The target is a DUF3862 domain-containing protein from Hyphomicrobiales, possibly a single domain of it. Its binding site is the face and exposed edge of a beta sheet, bordered by loops and a helix.

Target sequence: MCDEPAWFGHCARGHCLSPAVASDCSVTKSQYNALRNGMSYQHAIRILGCEGEELSSSEFGGYETVMYMWDGNGFGGNMHAMFQNGAMVSKAQFGLK

Starting minibinder, 63 residues: MRFKVTVYREIDGVLYKVLEKTFKADDSYFNSKTDVSNIMLDVLEKLPSGPFYEIDIEKLEDN

The two are predicted to dock like this:
Amino acid sequence: MCDEPAWFGHCARGHCLSPAVASDCSVTKSQYNALRNGMSYQHAIRILGCEGEELSSSEFGGYETVMYMWDGNGFGGNMHAMFQNGAMVSKAQFGLK
Amino acid sequence: MRFKVTVYREIDGVLYKVLEKTFKADDSYFNSKTDVSNIMLDVLEKLPSGPFYEIDIEKLEDN
Repeated sequence: MCDEPAWFGHCARGHCLSPAVASDCSVTKSQYNALRNGMSYQHAIRILGCEGEELSSSEFGGYETVMYMWDGNGFGGNMHAMFQNGAMVSKAQFGLK
Repeated sequence: MRFKVTVYREIDGVLYKVLEKTFKADDSYFNSKTDVSNIMLDVLEKLPSGPFYEIDIEKLEDN
């Protein structure tokens, strides 16, 4: 019998499977429009409802720049946001609804 | 295929259109996630540093 919490069950009884990453992120245009200049990454993901996919990062002269991408709710739709030292400095969208 | 890129800059809570440009992409190799990222980076590299840029990318019908 498995009396363990669900987290321990991913390796119980010879079934050692990696937990599926629940990444049903589907960003809407309204969520995108709610993002604001200077918003932190943590604040942004609270609004979007999911973490972004880091596409790139760089460091220059003490400035860290990170770009994330999120899947949108429409066919082929997505958005990107760029953060500099943890503050959103730009956002872009394609096909969000 | 073609894309229209519109860039806005926020000044004191107001968005101003600062760029509108059409780009071409090869239909055989278009990847909306990767190509949108590259367009965003290319656009931002050519603009002066500023408070905030909002970029709208729209696919246009090919002629």

On the target, Met67, His80, Met82, Ala92 and Phe94 give the sheet face a largely nonpolar surface, and Val89 to Gln93 form the edge. The binder lays its helix across the face and pairs its third strand with the edge. All structures and outcomes here are computed predictions, not measurements. Each trial alters the reference, the best design so far, and is compared with it.

Trial 1 makes M40Y/P51H, and predicted binding is stronger. In the binder's helix, Met40 lies among target Met67, His80, Met82 and Ala92. Tyrosine keeps that packing and adds hydrogen bonds to target Ser90 and the backbone of Met82. Binder loop position 51 only grazes the target before and after, so a ring that both fills space and places a hydroxyl is the likelier cause, though neither change is tested alone. Both enter the reference.

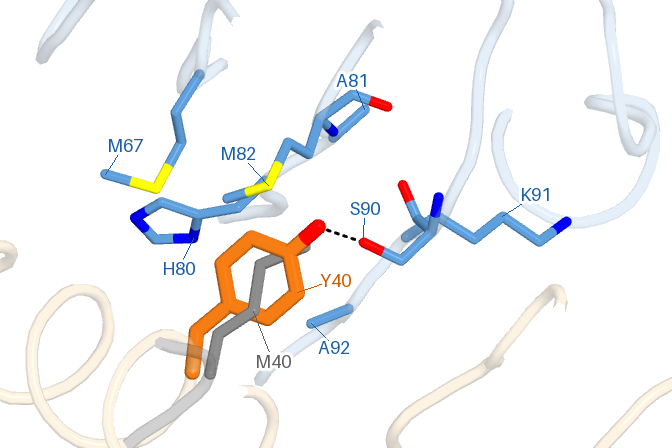
M40Y among target Met67, His80, Met82 and Ser90, with the old side chain gray, the new one orange and target residues blue. Here and below, any dashes link polar atoms that lie close in one sampled model; only those that persist from model to model count as bonds in the text.

Trial 2, E10Y/Y40W, ranks worse. Binder Trp40 covers much the same surface and still hydrogen-bonds to target Ser90, but loses tyrosine's bonds to the target backbone. In the binder's first strand, position 10 gives up its contact with target Asn37. Either loss could matter.

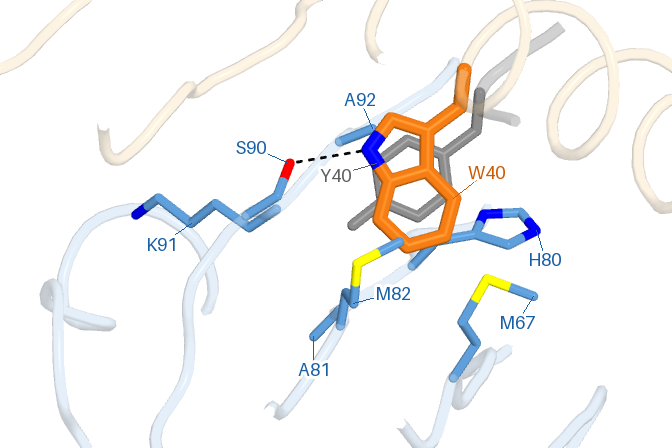
Y40W beside target Met67, His80, Met82 and Ser90.

With V36F/Y53R, trial 3 is predicted to bind far worse. Val36 in the binder's helix nestles against target Asn78, His80 and Phe94, whereas phenylalanine reaches only Phe94, suggesting that it is too bulky for the space. Arg53 in the binder's third strand gains backbone hydrogen bonds, so any harm it does is not evident from its contacts.

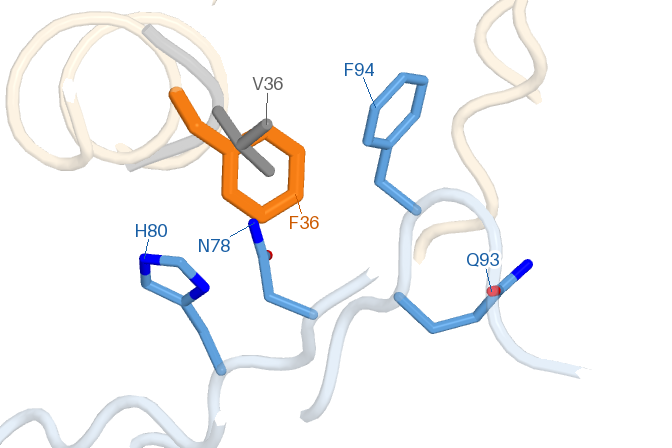
V36F with target Asn78, His80, Gln93 and Phe94.

Trial 4 combines V36L/S37K/Y53K/I55Y and ranks far worse. Binder Leu36 retains only target Phe94, and Lys37 trades serine's hydrogen bond to target His80 for contact with Met67. Binder Lys53 and Tyr55 preserve the strand pairing, but Tyr40 loses its bond to the target's Met82 backbone. The larger side chains may unseat the helix, though no single change can be blamed.

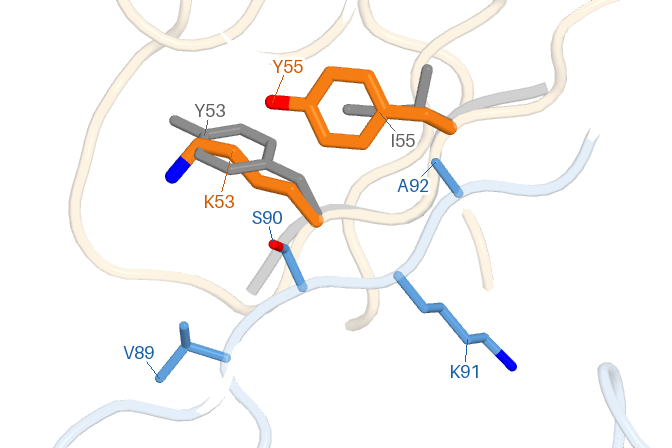
I55Y/Y53K along target Val89, Ser90, Lys91 and Ala92.

In trial 5, F23M/E54Q leaves predicted binding about the same. Position 23, in the binder's second strand, has no lasting target contact either way. Binder Gln54 loses glutamate's salt bridge to target Lys91 but still rests against it and also meets Tyr32, so that charge pair appears dispensable. Neither change is kept.

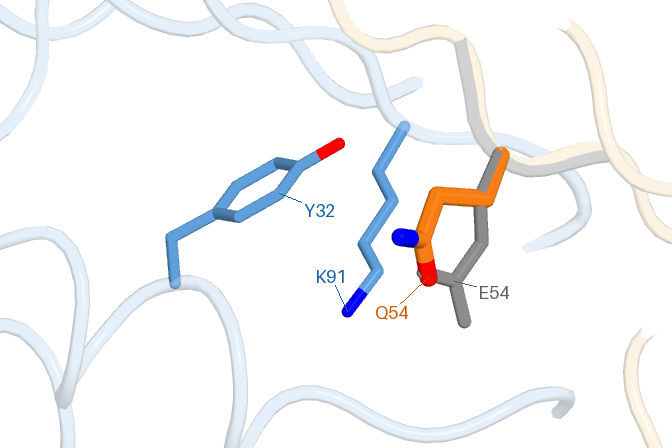
E54Q near target Tyr32 and Lys91.

Trial 6, L41P/I55V, ranks about level with the reference. Binder helix position 41 shifts its contact from target Met67 to Met82. Binder Val55, beta-branched and nonpolar like isoleucine, keeps the backbone bonds to target Lys91 and Gln93 and the contact with Ala92, which probably explains why it is tolerated. The reference stands.

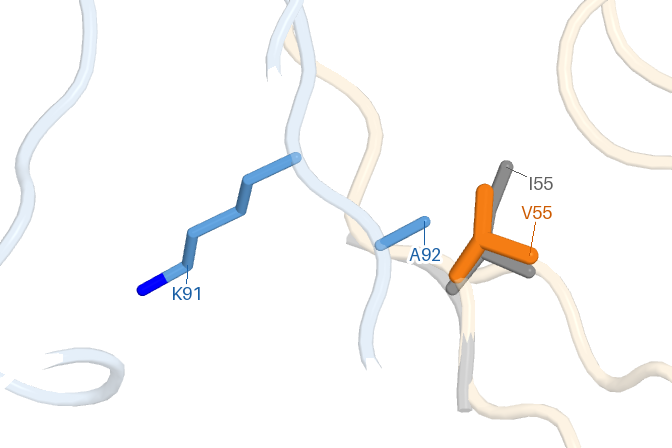
I55V against target Lys91 and Ala92.

Trial 7 introduces F30R/I55G, and predicted binding is weaker. The binder's loop residue Phe30 leans on target Phe94, and arginine does not. Binder Gly55 keeps the strand's hydrogen bonds but has no side chain to cover target Ala92, and glycine generally makes strands less stable. Both changes remove nonpolar contact, a plausible cause of the drop.

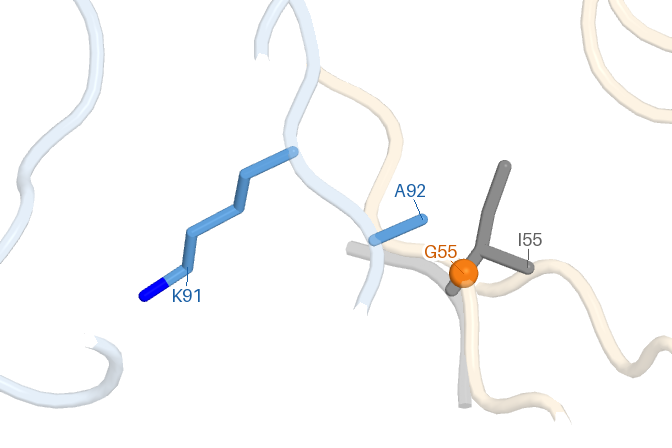
I55G beside target Lys91 and Ala92.

Trial 8, Y53M/I57Y, is predicted to bind far worse. Both binder strand positions stay paired with the target, and Tyr57 touches target Phe94 as isoleucine does. The losses appear in the binder's helix, where Lys33 loses its salt bridge to target Asp71 and Val36 leaves target Asn78 and Phe94. The larger residue at 57 may displace the helix, but removing Tyr53 could also contribute.

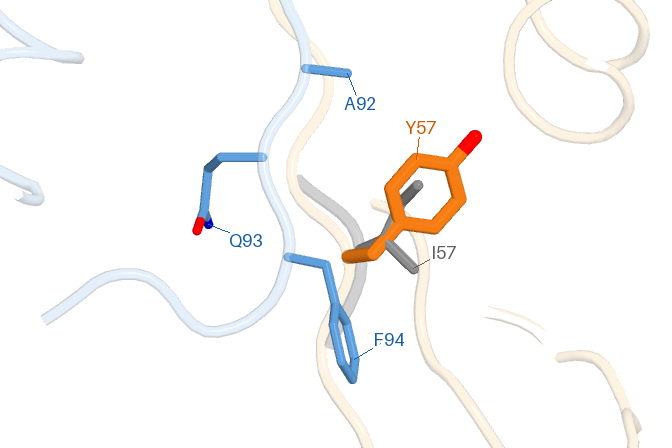
I57Y with target Ala92, Gln93 and Phe94.

For trial 9 the changes are E10T/Y40S, and the design ranks worse. Binder Ser40 hydrogen-bonds to target His80 but no longer reaches Met67, Met82, Ser90 or Ala92. A hydroxyl without the ring seems a poor substitute, although binder Thr10 also drops the contact with target Asn37.

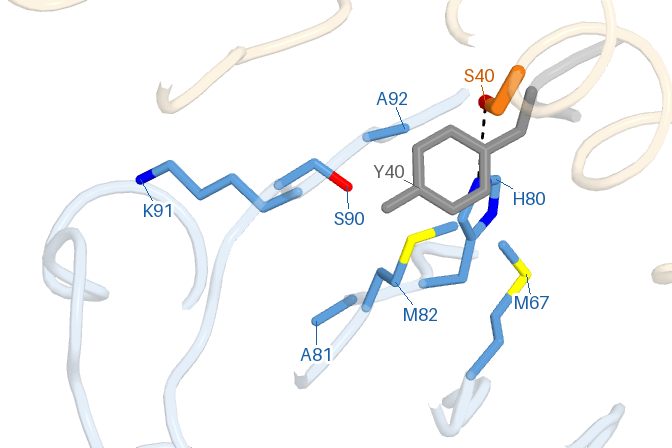
Y40S among target Met67, His80, Met82 and Ser90.

Trial 10 makes Y40D/L41V, giving weaker predicted binding. Binder Asp40 bonds to target His80 and touches Met67, but falls short of Met82, Ser90 and Ala92. Binder Val41 loses leucine's contact with target Met67. Shorter side chains probably leave this patch underfilled, and a carboxylate is costly to bury beside methionines.

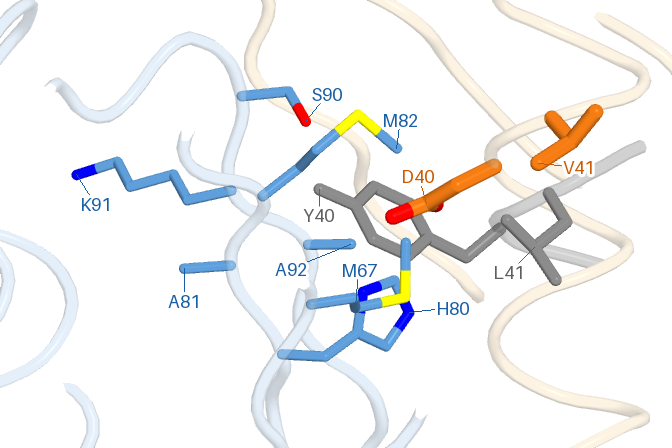
Y40D/L41V facing target Met67, His80, Met82 and Ala92.

Trial 11, F3L/D12N/S37P/E54Q, ranks better. In the binder's helix, Pro37 gives up serine's hydrogen bond to target His80 but stays against that ring and adds nonpolar contact with Leu55. Nearby, binder Ser32 regains the starting design's hydrogen bonds to target Gly76 and Asn78 and its contact with Phe94. Binder Leu3 only brushes target Phe94, Asn12 has no stable contact, and Gln54 behaves as in the neutral trial 5. Proline is therefore a plausible contributor, though its effect is not isolated. All four changes carry forward.

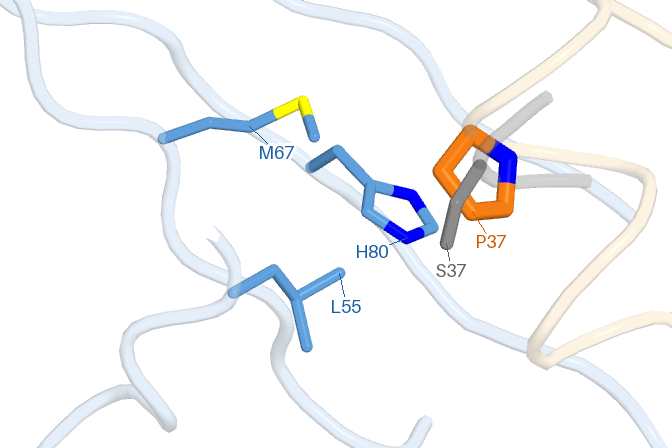
S37P with target Leu55, Met67 and His80.

With V36K/E58K in trial 12, predicted binding is far weaker. Binder Lys36 loses valine's hold on target His80 and Phe94, and binder Ser32 loses the contacts it had just recovered. Lys58, in the binder's third strand, only skims target Phe94. A long, charged side chain in valine's snug position is the likelier problem.

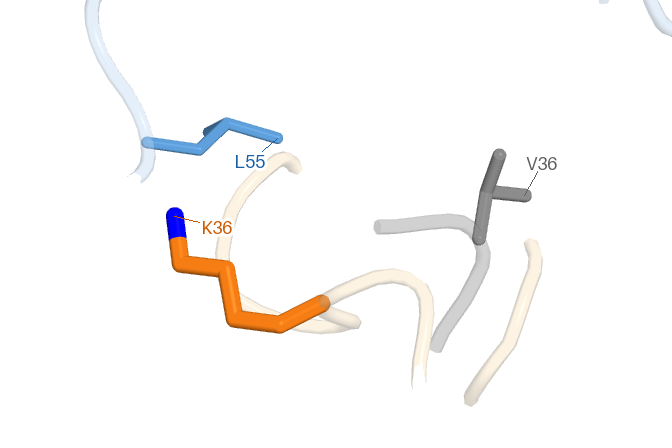
V36K near target Leu55, with the old binder laid onto the new pose.

Trial 13 makes E10N/P37A/I55R/D56K and ranks far worse. In the reference, these binder positions contact target Asn37, Leu55 and His80, Ala92, and Tyr32, respectively. The variant cannot be placed reliably on the target, so its contacts are unknown. Adding positive charges to the strand that runs beside target Lys91 is one possible cause.

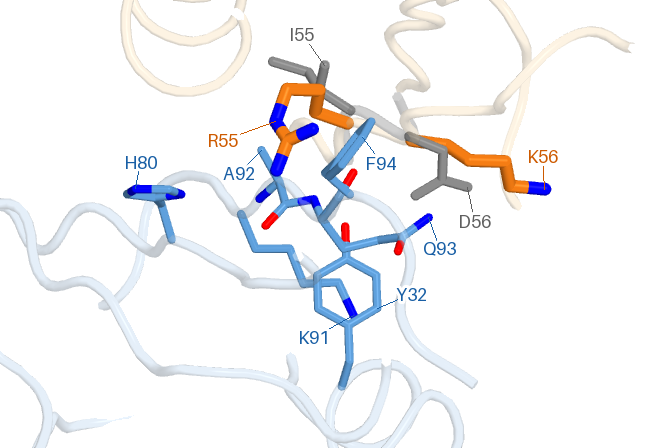
I55R/D56K laid onto the reference pose, near target Tyr32, Lys91, Ala92 and Gln93.

Trial 14, F52L/Y53H/I55Q/D56L, is predicted to bind far worse. All four changes lie in the binder's pairing strand, where Phe52 fits between target Arg36, Asn37 and the stretch from Met88 to Lys91. No dependable arrangement of the complex emerges. Losing that ring and making position 55 polar could both weaken the strand's grip, but the effects cannot be separated.

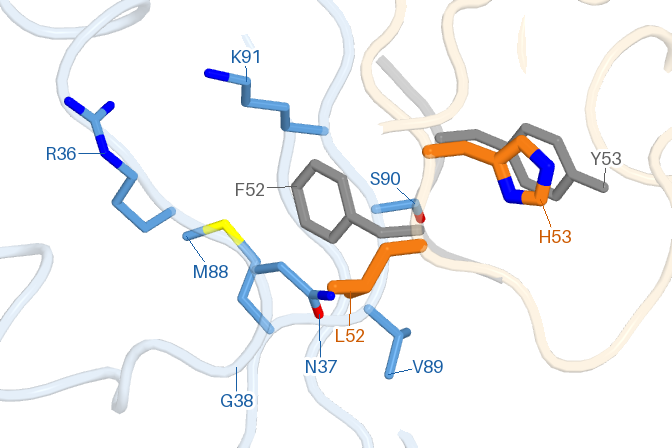
F52L/Y53H laid onto the reference pose, beside target Arg36, Asn37 and Met88 to Lys91.

In trial 15, E10Y/Y53V ranks far worse. Binder Tyr10 exchanges contact with target Asn37 for a glancing touch on Arg36, while binder Val53 keeps the backbone bond to target Lys91. These small differences do not explain so large a drop. E10Y also appears in the milder loss of trial 2, whereas every design lacking Tyr53 fares far worse, hinting that this tyrosine matters, perhaps by supporting the binder's own fold.

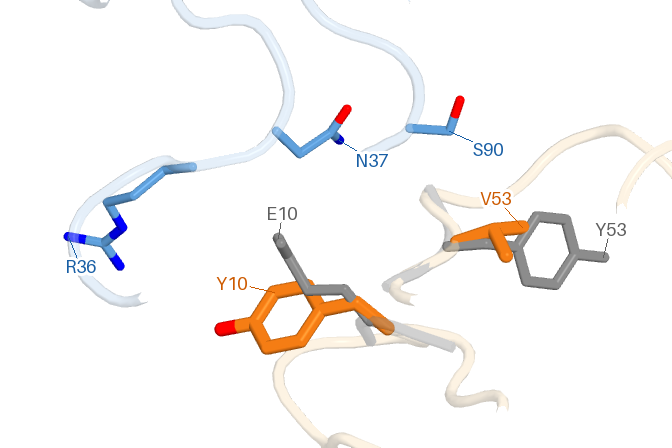
Y53V/E10Y with target Arg36, Asn37 and Ser90.

Trial 16 combines F30Y/F52R/I55K/D56A, and predicted binding is far weaker. Binder Phe52 and Ile55, both nonpolar contacts, become positively charged near target Arg36 and Lys91, and binder Ala56 cannot make aspartate's hydrogen bond to target Tyr32. Repulsion and lost packing are reasonable guesses, but the modelled placement is too uncertain to check them.

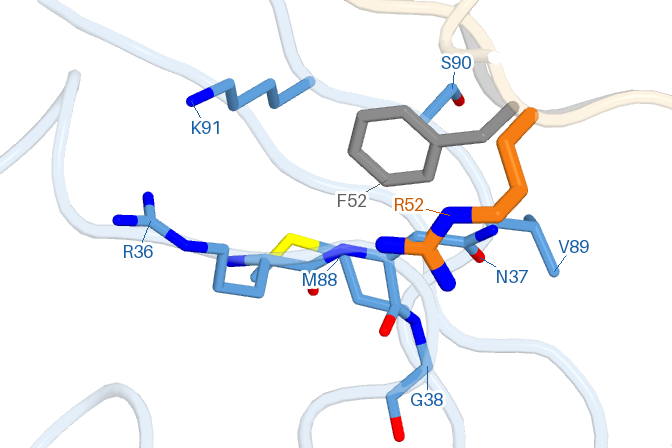
F52R laid onto the reference pose, near target Arg36, Asn37, Val89 and Lys91.

Trial 17, R9K/Y16R, is predicted to bind better. These positions, in the binder's first and second strands, make no persistent target contact before or after. The contacts do not explain the gain, which may be an indirect effect through the binder's structure. Both changes are kept.

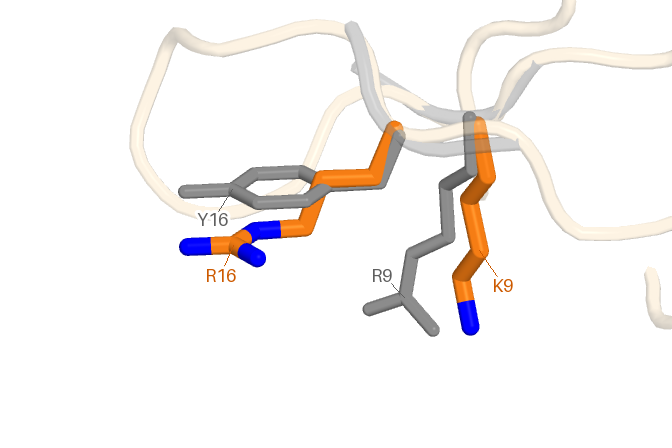
R9K/Y16R on the binder, with no target residue close enough to be drawn.

The design from trial 17 is the best overall. It carries F3L/R9K/D12N/Y16R/S37P/M40Y/P51H/E54Q, ranks far better than the start, and has a confidently predicted interface.

Final sequence: MRLKVTVYKEINGVLRKVLEKTFKADDSYFNSKTDVPNIYLDVLEKLPSGHFYQIDIEKLEDN

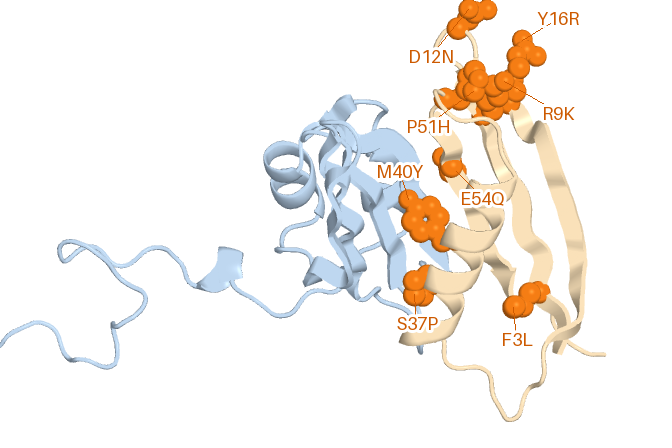
The whole final complex, with the target pale blue, the binder pale orange and side chains that differ from the start as orange spheres.

The predictions favor a binder that pairs a strand with the target's sheet edge and fits a helix closely onto its face. In the strand, binder positions 53, 55 and 57 supply backbone hydrogen bonds to target Lys91 and Gln93. Those bonds survive in several poorly ranked designs, so pairing alone is not enough. The favored strand has phenylalanine at 52, tyrosine at 53, isoleucine or valine at 55 over target Ala92, and isoleucine at 57 against target Phe94. Position 54 accepts glutamate or glutamine.

In the binder's helix, the predictions favor tyrosine at 40, with its ring among the target's methionines and its hydroxyl reaching Ser90 and the Met82 backbone. They also favor a compact valine at 36 between target His80 and Phe94. Supporting contacts in the best design come from binder Pro37 on target Leu55, Lys33 on target Asp71, Ser32 on target Gly76 and Asn78, Phe30 on target Phe94, and Glu10 on target Asn37.

The binder changes to avoid are larger or charged residues at 36, short polar residues or tryptophan at 40, glycine or long polar, charged or aromatic residues at 55, tyrosine at 57, and replacement of Phe52 or Tyr53. Because every trial changes several positions, each of these preferences is an inference, best supported at 36, 40, 53 and 55, where several substitutions point the same way.